# Shaping a minibinder against a DUF4783 protein

The target is a DUF4783 domain-containing protein from Marinilabiliaceae, and the sequence shown may be just one domain of it. Its site is a stretch of beta strands and neighbouring loops, mixing aromatic, aliphatic and charged side chains.

Target sequence: MIFLLTPWWLLSQGVRQAPLPPQVVEAVRKGDVTRLTPYLNDKIELVLPGESGIFSKEQAHFILKNFFADNKVSSFQVLHYGTRQSATFAIGEYKCINEHYRIYFLVKTGKENRPLIHQIRIEKQE

Starting binder: QEEEEEDEELREFFLAAVRLLPPLNPSELSDEEFERILDEAAARVKALFAARRALEEEEEEEEQ

A model of the two together, with the target as the first chain:
Amino acid sequence: MIFLLTPWWLLSQGVRQAPLPPQVVEAVRKGDVTRLTPYLNDKIELVLPGESGIFSKEQAHFILKNFFADNKVSSFQVLHYGTRQSATFAIGEYKCINEHYRIYFLVKTGKENRPLIHQIRIEKQE
Amino acid sequence: QEEEEEDEELREFFLAAVRLLPPLNPSELSDEEFERILDEAAARVKALFAARRALEEEEEEEEQ
Repeated sequence: MIFLLTPWWLLSQGVRQAPLPPQVVEAVRKGDVTRLTPYLNDKIELVLPGESGIFSKEQAHFILKNFFADNKVSSFQVLHYGTRQSATFAIGEYKCINEHYRIYFLVKTGKENRPLIHQIRIEKQE
Repeated sequence: QEEEEEDEELREFFLAAVRLLPPLNPSELSDEEFERILDEAAARVKALFAARRALEEEEEEEEQ
């Protein structure tokens, strides 16, 4: 069985992987928490400067909304991702006018092959 | 139950990977080094859970 890059039909036929959905990348690139929220797991761990814990999706929505508002994005790019242990670990650069951040994502494929974010970690980049 | 163990395993993998990453900009990290770090993180989690299973086996024997 050969697996190719096309996500939906390839995933339904073979090896379970949890790629970082392009919709997540675009939501972050636009600072659009409303488009990001459907990809958050019901319980999600957030580790941000000044705010860390395990939150409901609804709480995480507002925490991330505040982060995007306080840190208006100039550019966002995922530089590396890889799948181990049935989950995808990704790291990217989130650039604001005066600050740079590293953002880490942990994405796991849930039921019905739906990728969900289980953890977001944001750290200032020196 | 299985979901809880899987979630804990994934959290440990994530922590191990974060601890192993150098303080470089992600654009300065090579793909080869990134993949090596993920392999090491996965190996650490495998060892951690193997040790946990061994301890649980000892506890079950003592309860008999």

The 64-residue binder meets the site with two helices and the loop between them. All structures and binding outcomes here are computed predictions, and none comes from an experiment. Each step makes two swaps in the template, the best design so far, and is judged against it.

## Helix 1 and its neighbours

Step 1. What do p.Glu6Pro and p.Leu10Gln do early in helix 1?

Result: Predicted affinity holds steady, and the template stays. Pro6 gives up the glutamate's salt bridge to target Lys108. Gln10 still rests against that lysine but loses leucine's contacts with target Gln85 and Ala87. This edge of the interface seems forgiving.

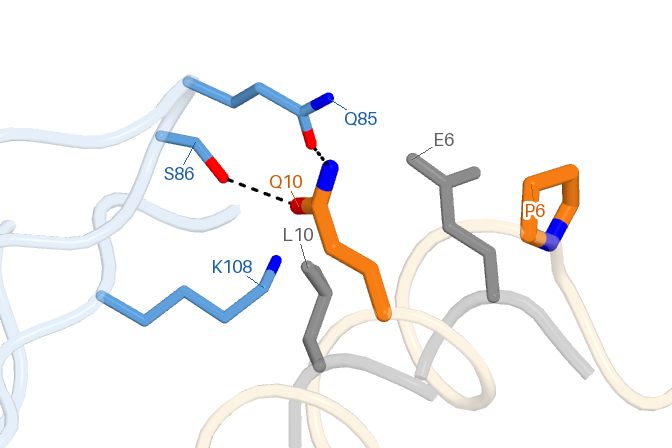
The p.Leu10Gln and p.Glu6Pro swaps near target Gln85, Ser86 and Lys108, with the old binder overlaid on the new pose, old side chains gray, new ones orange and target residues blue. The close-ups each come from a single predicted structure, whose polar contacts are dashed; a bond that most other predictions lack is treated as absent in the text.

Step 2. How does the binder fare with p.Phe14Val and p.Phe34Leu, one in each helix?

Result: Predicted affinity falls sharply. In the template, Phe14 lies against target Phe89, Tyr104, Leu106, Gln119 and Arg121, while Phe34 covers target His80, Tyr81, Phe89 and Ile91. The variant cannot be placed reliably, but smaller aliphatic groups plausibly fail to replace those broad rings.

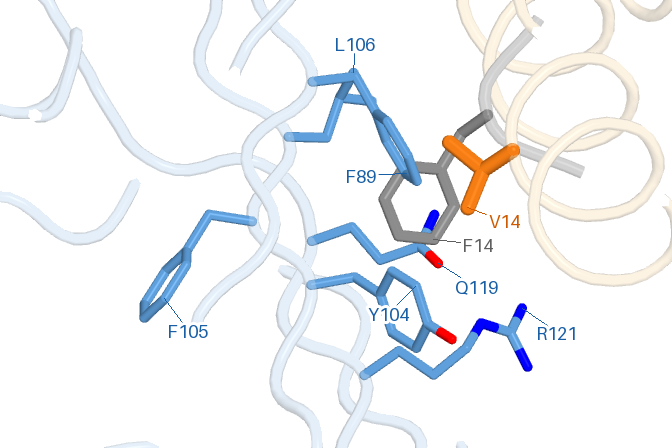
The p.Phe14Val swap with target Phe89, Tyr104, Leu106 and Arg121.

Step 3. What follows from p.Val18Ile in helix 1 and p.Ser27Gly in the loop?

Result: The pair is predicted to be tolerated, with no gain, so it is not kept. Ile18 retains valine's packing on target Phe89 and Tyr104, though not on Arg121. Gly27 loses serine's hydrogen bonds to target Glu93. Either those bonds matter little or other changes offset them.

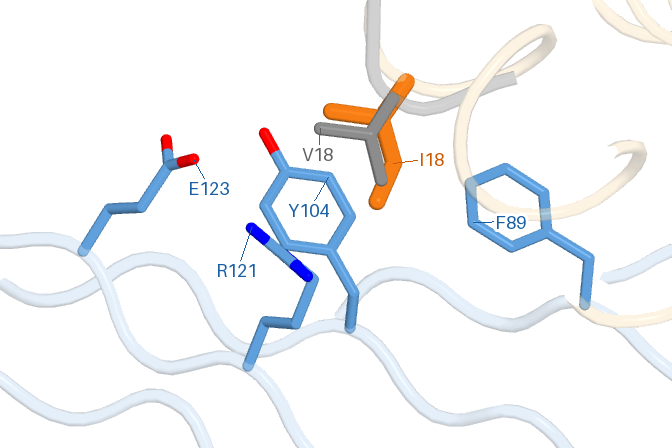
The p.Val18Ile swap with target Phe89, Tyr104, Arg121 and Glu123.

Step 4. Where do p.Asp7Lys and p.Ala17Phe take predicted binding?

Result: They are predicted to impair it severely. Reversing the charge at binder position 7 removes a salt bridge to target Lys108. Alanine touched target Phe89, and Phe17 also reaches Arg84, but the pose shifts and binder Glu6 and Leu10 lose Lys108 too. Repulsion, crowding or both may be responsible.

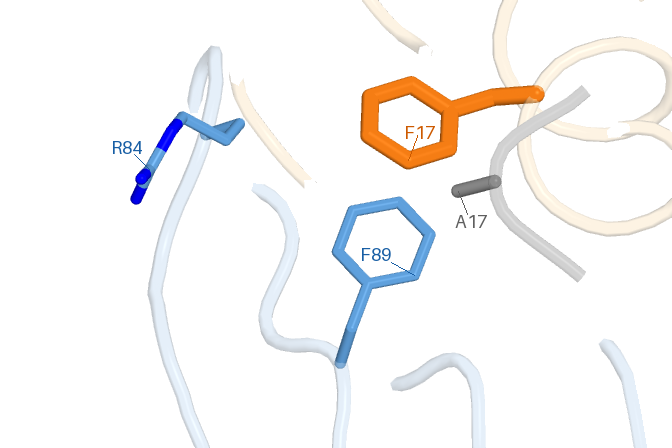
The p.Ala17Phe swap with target Arg84 and Phe89, the old binder overlaid on the new pose.

## The loop and helix 2

Step 5. What happens with p.Asn25Phe in the loop and p.Phe34Ile in helix 2?

Result: This is expected to be a weaker binder. Phe25 keeps asparagine's contact with target Gln125 and adds Glu126. Ile34 holds only target His80, leaving Tyr81, Phe89 and Ile91. The lost ring is the likelier cause, though the swaps are not tested apart.

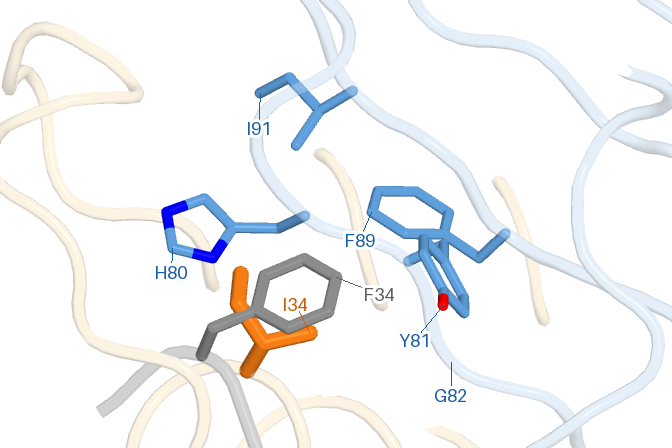
The p.Phe34Ile swap with target His80, Tyr81, Phe89 and Ile91.

Step 6. How do the helix 2 neighbours p.Leu38Ile and p.Asp39Ser turn out?

Result: Predicted affinity falls a long way. Leu38 fits against target Gly82, Arg84 and Phe89, whereas isoleucine, branching closer to the backbone, reaches only Phe89. Neutral Ser39 cannot replace aspartate's salt bridge to target Arg84. Shape and charge both appear to suffer around that arginine.

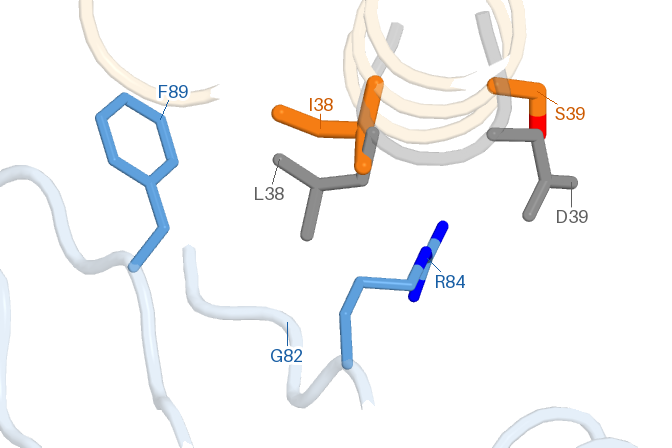
The p.Leu38Ile and p.Asp39Ser swaps with target Gly82, Arg84 and Phe89.

Step 7. What comes of combining p.Ala17Trp with p.Leu38Asn?

Result: The combination is predicted to be highly damaging. Binder Ala17 and Leu38 both touch target Phe89 in the template. With no trustworthy pose for the variant, one can only infer that tryptophan crowds this spot or that polar asparagine suits its greasy surface poorly.

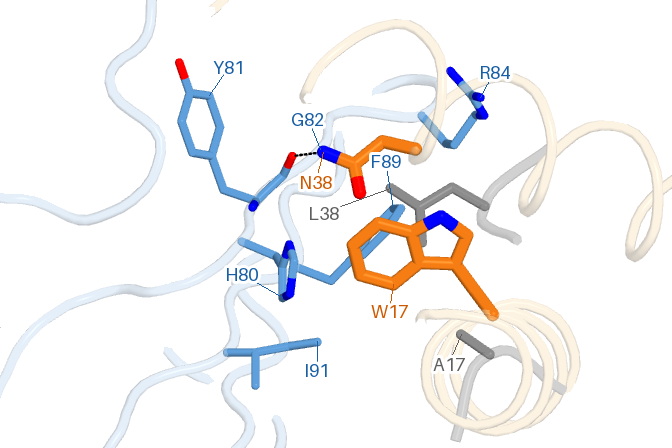
The p.Ala17Trp and p.Leu38Asn swaps with target His80, Arg84, Phe89 and Ile91.

Step 8. What is the effect of p.Glu6Asp and p.Asn25Gln, each a change of one methylene?

Result: Predicted affinity falls. The shorter Asp6 only grazes target Lys108, losing the salt bridge, while Gln25 touches target Gln125 as asparagine did. Step 1 loses the same bridge at no net cost, so the contacts leave this decline largely unexplained.

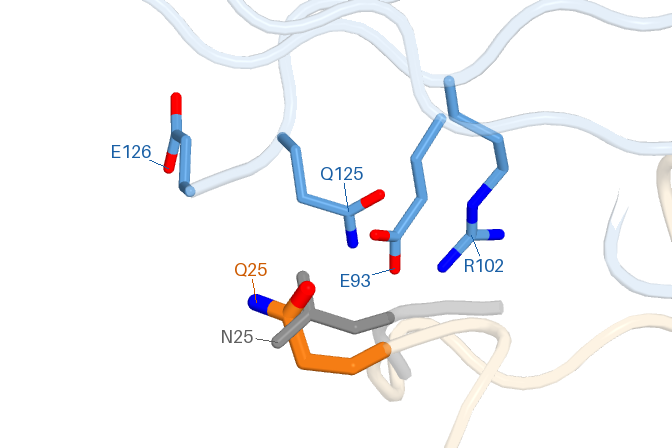
The p.Asn25Gln swap with target Glu93, Arg102, Gln125 and Glu126.

Step 9. What if two acids become hydrophobic, through p.Glu9Val and p.Asp39Trp?

Result: The swaps are predicted to impair binding. Binder Glu9 hardly reaches target Gln85, and valine makes no lasting contact. Trp39 merely brushes target Arg84 where aspartate formed a salt bridge, and binder Glu35 loses a backbone hydrogen bond there. As in step 6, the arginine seems to favor an acidic partner.

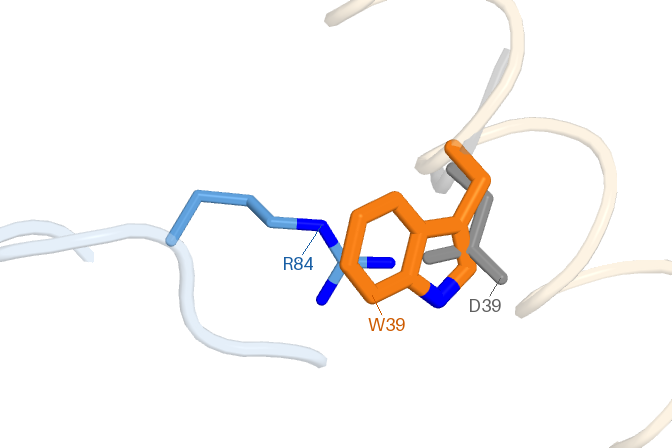
The p.Asp39Trp swap with target Arg84.

## The binder's aromatic positions

Step 10. How does the design respond to p.Phe13Glu and p.Phe34Tyr?

Result: A much weaker binder is expected, and its pose is uncertain. Glutamate removes a ring that lay on target Arg84, Gln85 and Phe89. Tyrosine adds a hydroxyl that may not fit where Phe34 meets target Tyr81 and Ile91. Either swap could account for the loss.

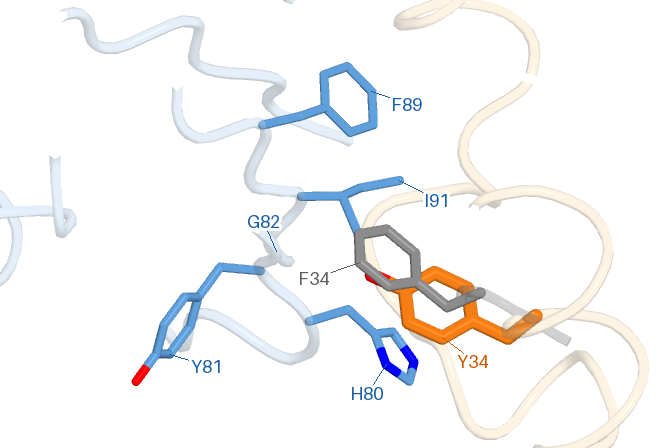
The p.Phe34Tyr swap, overlaid on the template's pose, with target His80, Tyr81, Phe89 and Ile91.

Step 11. What do p.Phe14Pro and p.Glu35Asp bring?

Result: Predicted affinity falls steeply. Asp35 preserves glutamate's salt bridge and backbone hydrogen bond to target Arg84. Pro14 touches only target Ala87 and Leu106, and the pose moves, breaking the salt bridges to target Lys108. Proline is the stronger suspect, since it removes the ring and tends to disrupt helices.

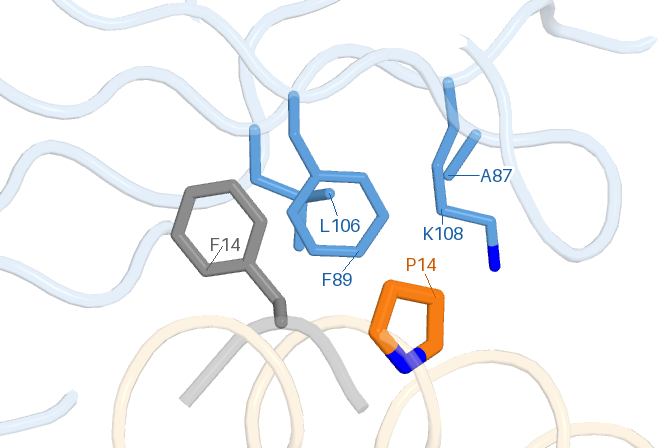
The p.Phe14Pro swap with target Ala87, Phe89, Leu106 and Lys108, the old binder overlaid on the new pose.

Step 12. What is the outcome of p.Phe14Met with the loop swap p.Leu29Glu?

Result: Together they are predicted to be very damaging. Met14 keeps phenylalanine's partners except target Arg121, although a flexible chain may pack less firmly than a ring. Glu29 loses both the packing and the backbone hydrogen bond that Leu29 made with target His80, possibly loosening the loop.

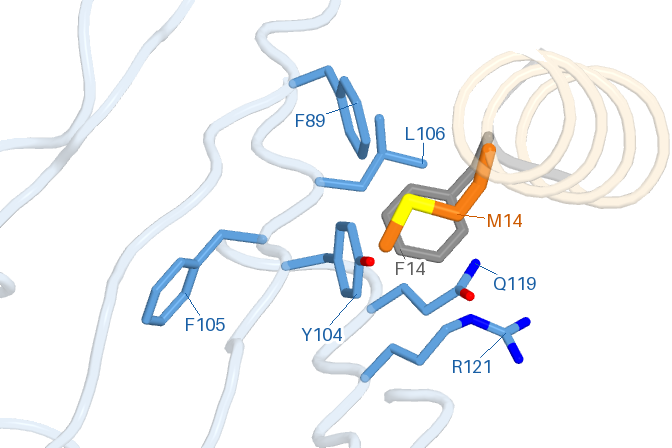
The p.Phe14Met swap with target Phe89, Tyr104, Leu106, Gln119 and Arg121.

Step 13. Where does the binder stand after p.Phe13Arg and p.Leu38Tyr?

Result: It is expected to be far weaker, with no dependable pose. Both original side chains touch target Arg84 and Phe89. Arg13 might repel the target's arginine, and tyrosine may be too large for leucine's place over target Gly82.

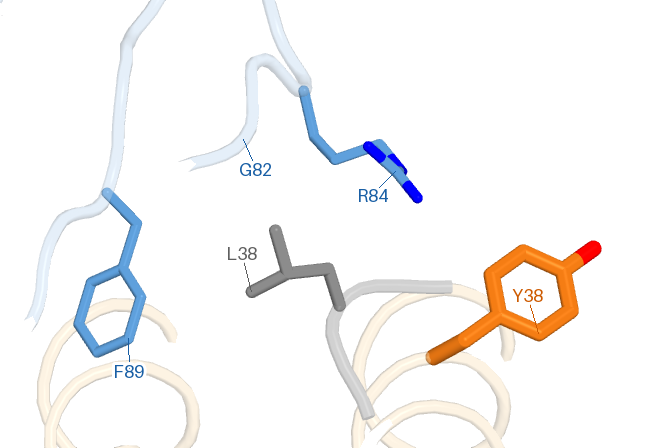
The p.Leu38Tyr swap, overlaid on the template's pose, with target Gly82, Arg84 and Phe89.

## Across both helices and the loop

Step 14. What does p.Leu10Gln do when paired with p.Leu29Met?

Result: Predicted affinity rises, and this design becomes the template. Where leucine could only pack, the amide of Gln10 can hydrogen-bond, and the residue now bonds to target Gln85, Ser86 and Lys108. Met29 keeps leucine's packing and backbone bond with target His80. The pose shifts, with binder Arg11 leaving target Glu45 for the backbone of Lys43. Gln10 brings no net gain in step 1, so the credit belongs to the pair.

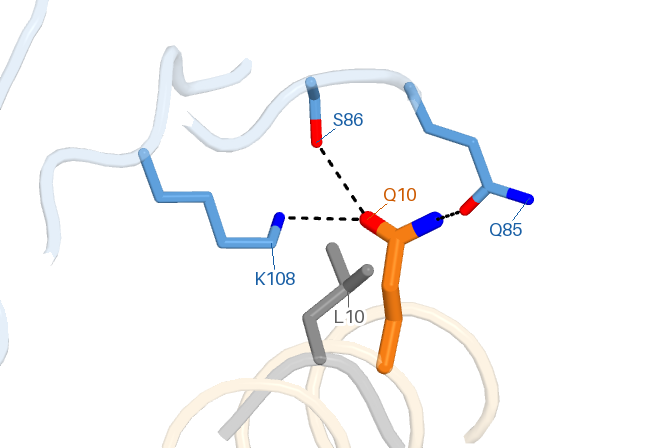
The p.Leu10Gln swap with target Gln85, Ser86 and Lys108, the old binder overlaid on the new pose.

Step 15. How do p.Pro23Lys in the loop and p.Leu38Gln in helix 2 compare with this template?

Result: They are predicted to impair binding greatly. Lys23 makes backbone hydrogen bonds to target Arg102 and Gln125, where proline made only glancing contacts. Gln38, however, scarcely touches target Gly82 and Phe89, which leucine covered. The pose shifts, and binder Gln10 loses its bonds to target Gln85 and Ser86. Poorer nonpolar packing probably outweighs the new bonds.

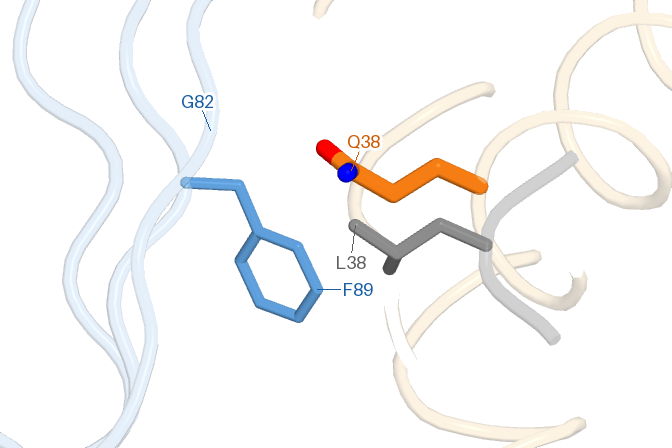
The p.Leu38Gln swap with target Gly82 and Phe89, the old binder overlaid on the new pose.

Step 16. What happens when p.Val18Ile is joined by p.Ala42Val in helix 2?

Result: The pair is predicted to be advantageous and is carried into the template. Ile18 keeps valine's partners in this pose, target Phe89, Leu106 and Gln119, plus a backbone hydrogen bond to Arg121. Val42 just reaches target Arg84, where alanine had no stable contact, while binder Gln10 loses some contacts. Extra bulk may fill space better, but the contacts do not clearly explain the gain.

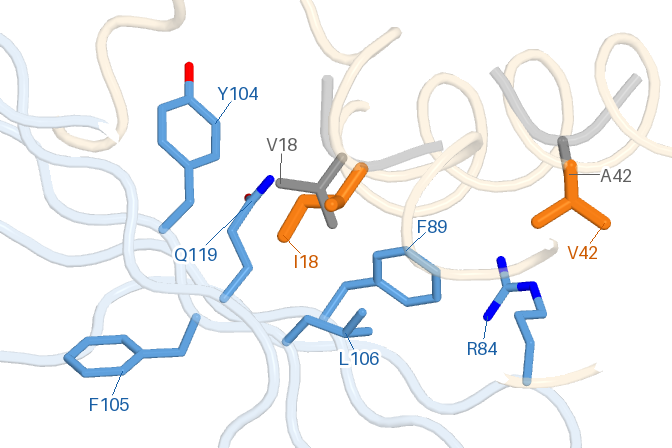
The p.Val18Ile and p.Ala42Val swaps with target Arg84, Phe89, Leu106 and Gln119.

Step 17. What do p.Phe14Leu and p.Phe34Met make of the updated template?

Result: Predicted affinity falls heavily, and no convincing pose emerges. In this template, Phe14 spans target Arg84, Gln85, Ala87, Phe89 and Leu106, and Phe34 still covers target His80, Tyr81, Phe89 and Ile91. As in step 2, hydrophobicity alone seems unable to replace both rings.

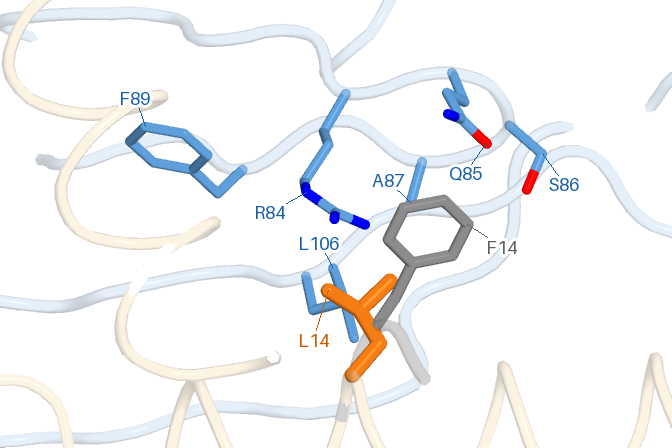
The p.Phe14Leu swap with target Arg84, Gln85, Ala87, Phe89 and Leu106.

## What the target wants

The best design is the template from step 16, carrying p.Leu10Gln, p.Val18Ile, p.Leu29Met and p.Ala42Val. It is expected to be a much stronger binder than the starting design, and its interface is modelled with confidence.

Final binder: QEEEEEDEEQREFFLAAIRLLPPLNPSEMSDEEFERILDEAVARVKALFAARRALEEEEEEEEQ

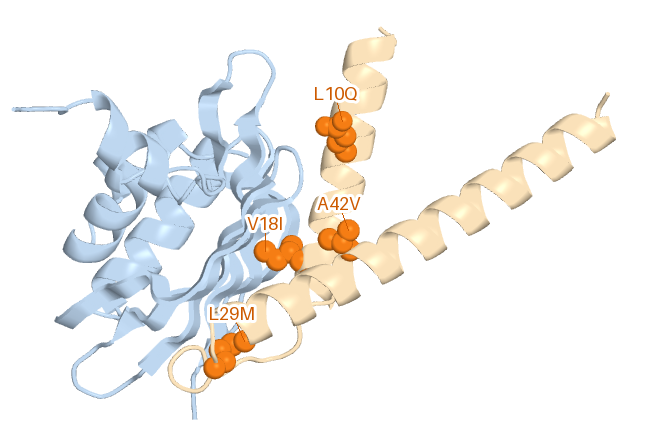
The final complex, with the target pale blue, the binder pale orange and side chains that differ from the start as orange spheres.

The predictions favor a close-fitting hydrophobic cluster around target Phe89. On the binder, that means phenylalanine at 14 and 34, leucine at 38, a small residue at 17 and an aliphatic one at 18. Because swaps come in pairs, each single preference remains an inference.

Around that core, they favor binder Glu35 and Asp39 facing target Arg84, Asp7 facing target Lys108, and a nonpolar residue at 29 against target His80. Gln10 with Met29, followed by Ile18 with Val42, are the pairs predicted to improve binding.

The changes to avoid are those that accompany predicted losses: replacing Phe14, Phe34 or Leu38 even with close relatives, putting a large ring at 17, placing a charge at 13 or 29, and removing the acid at 7 or 39.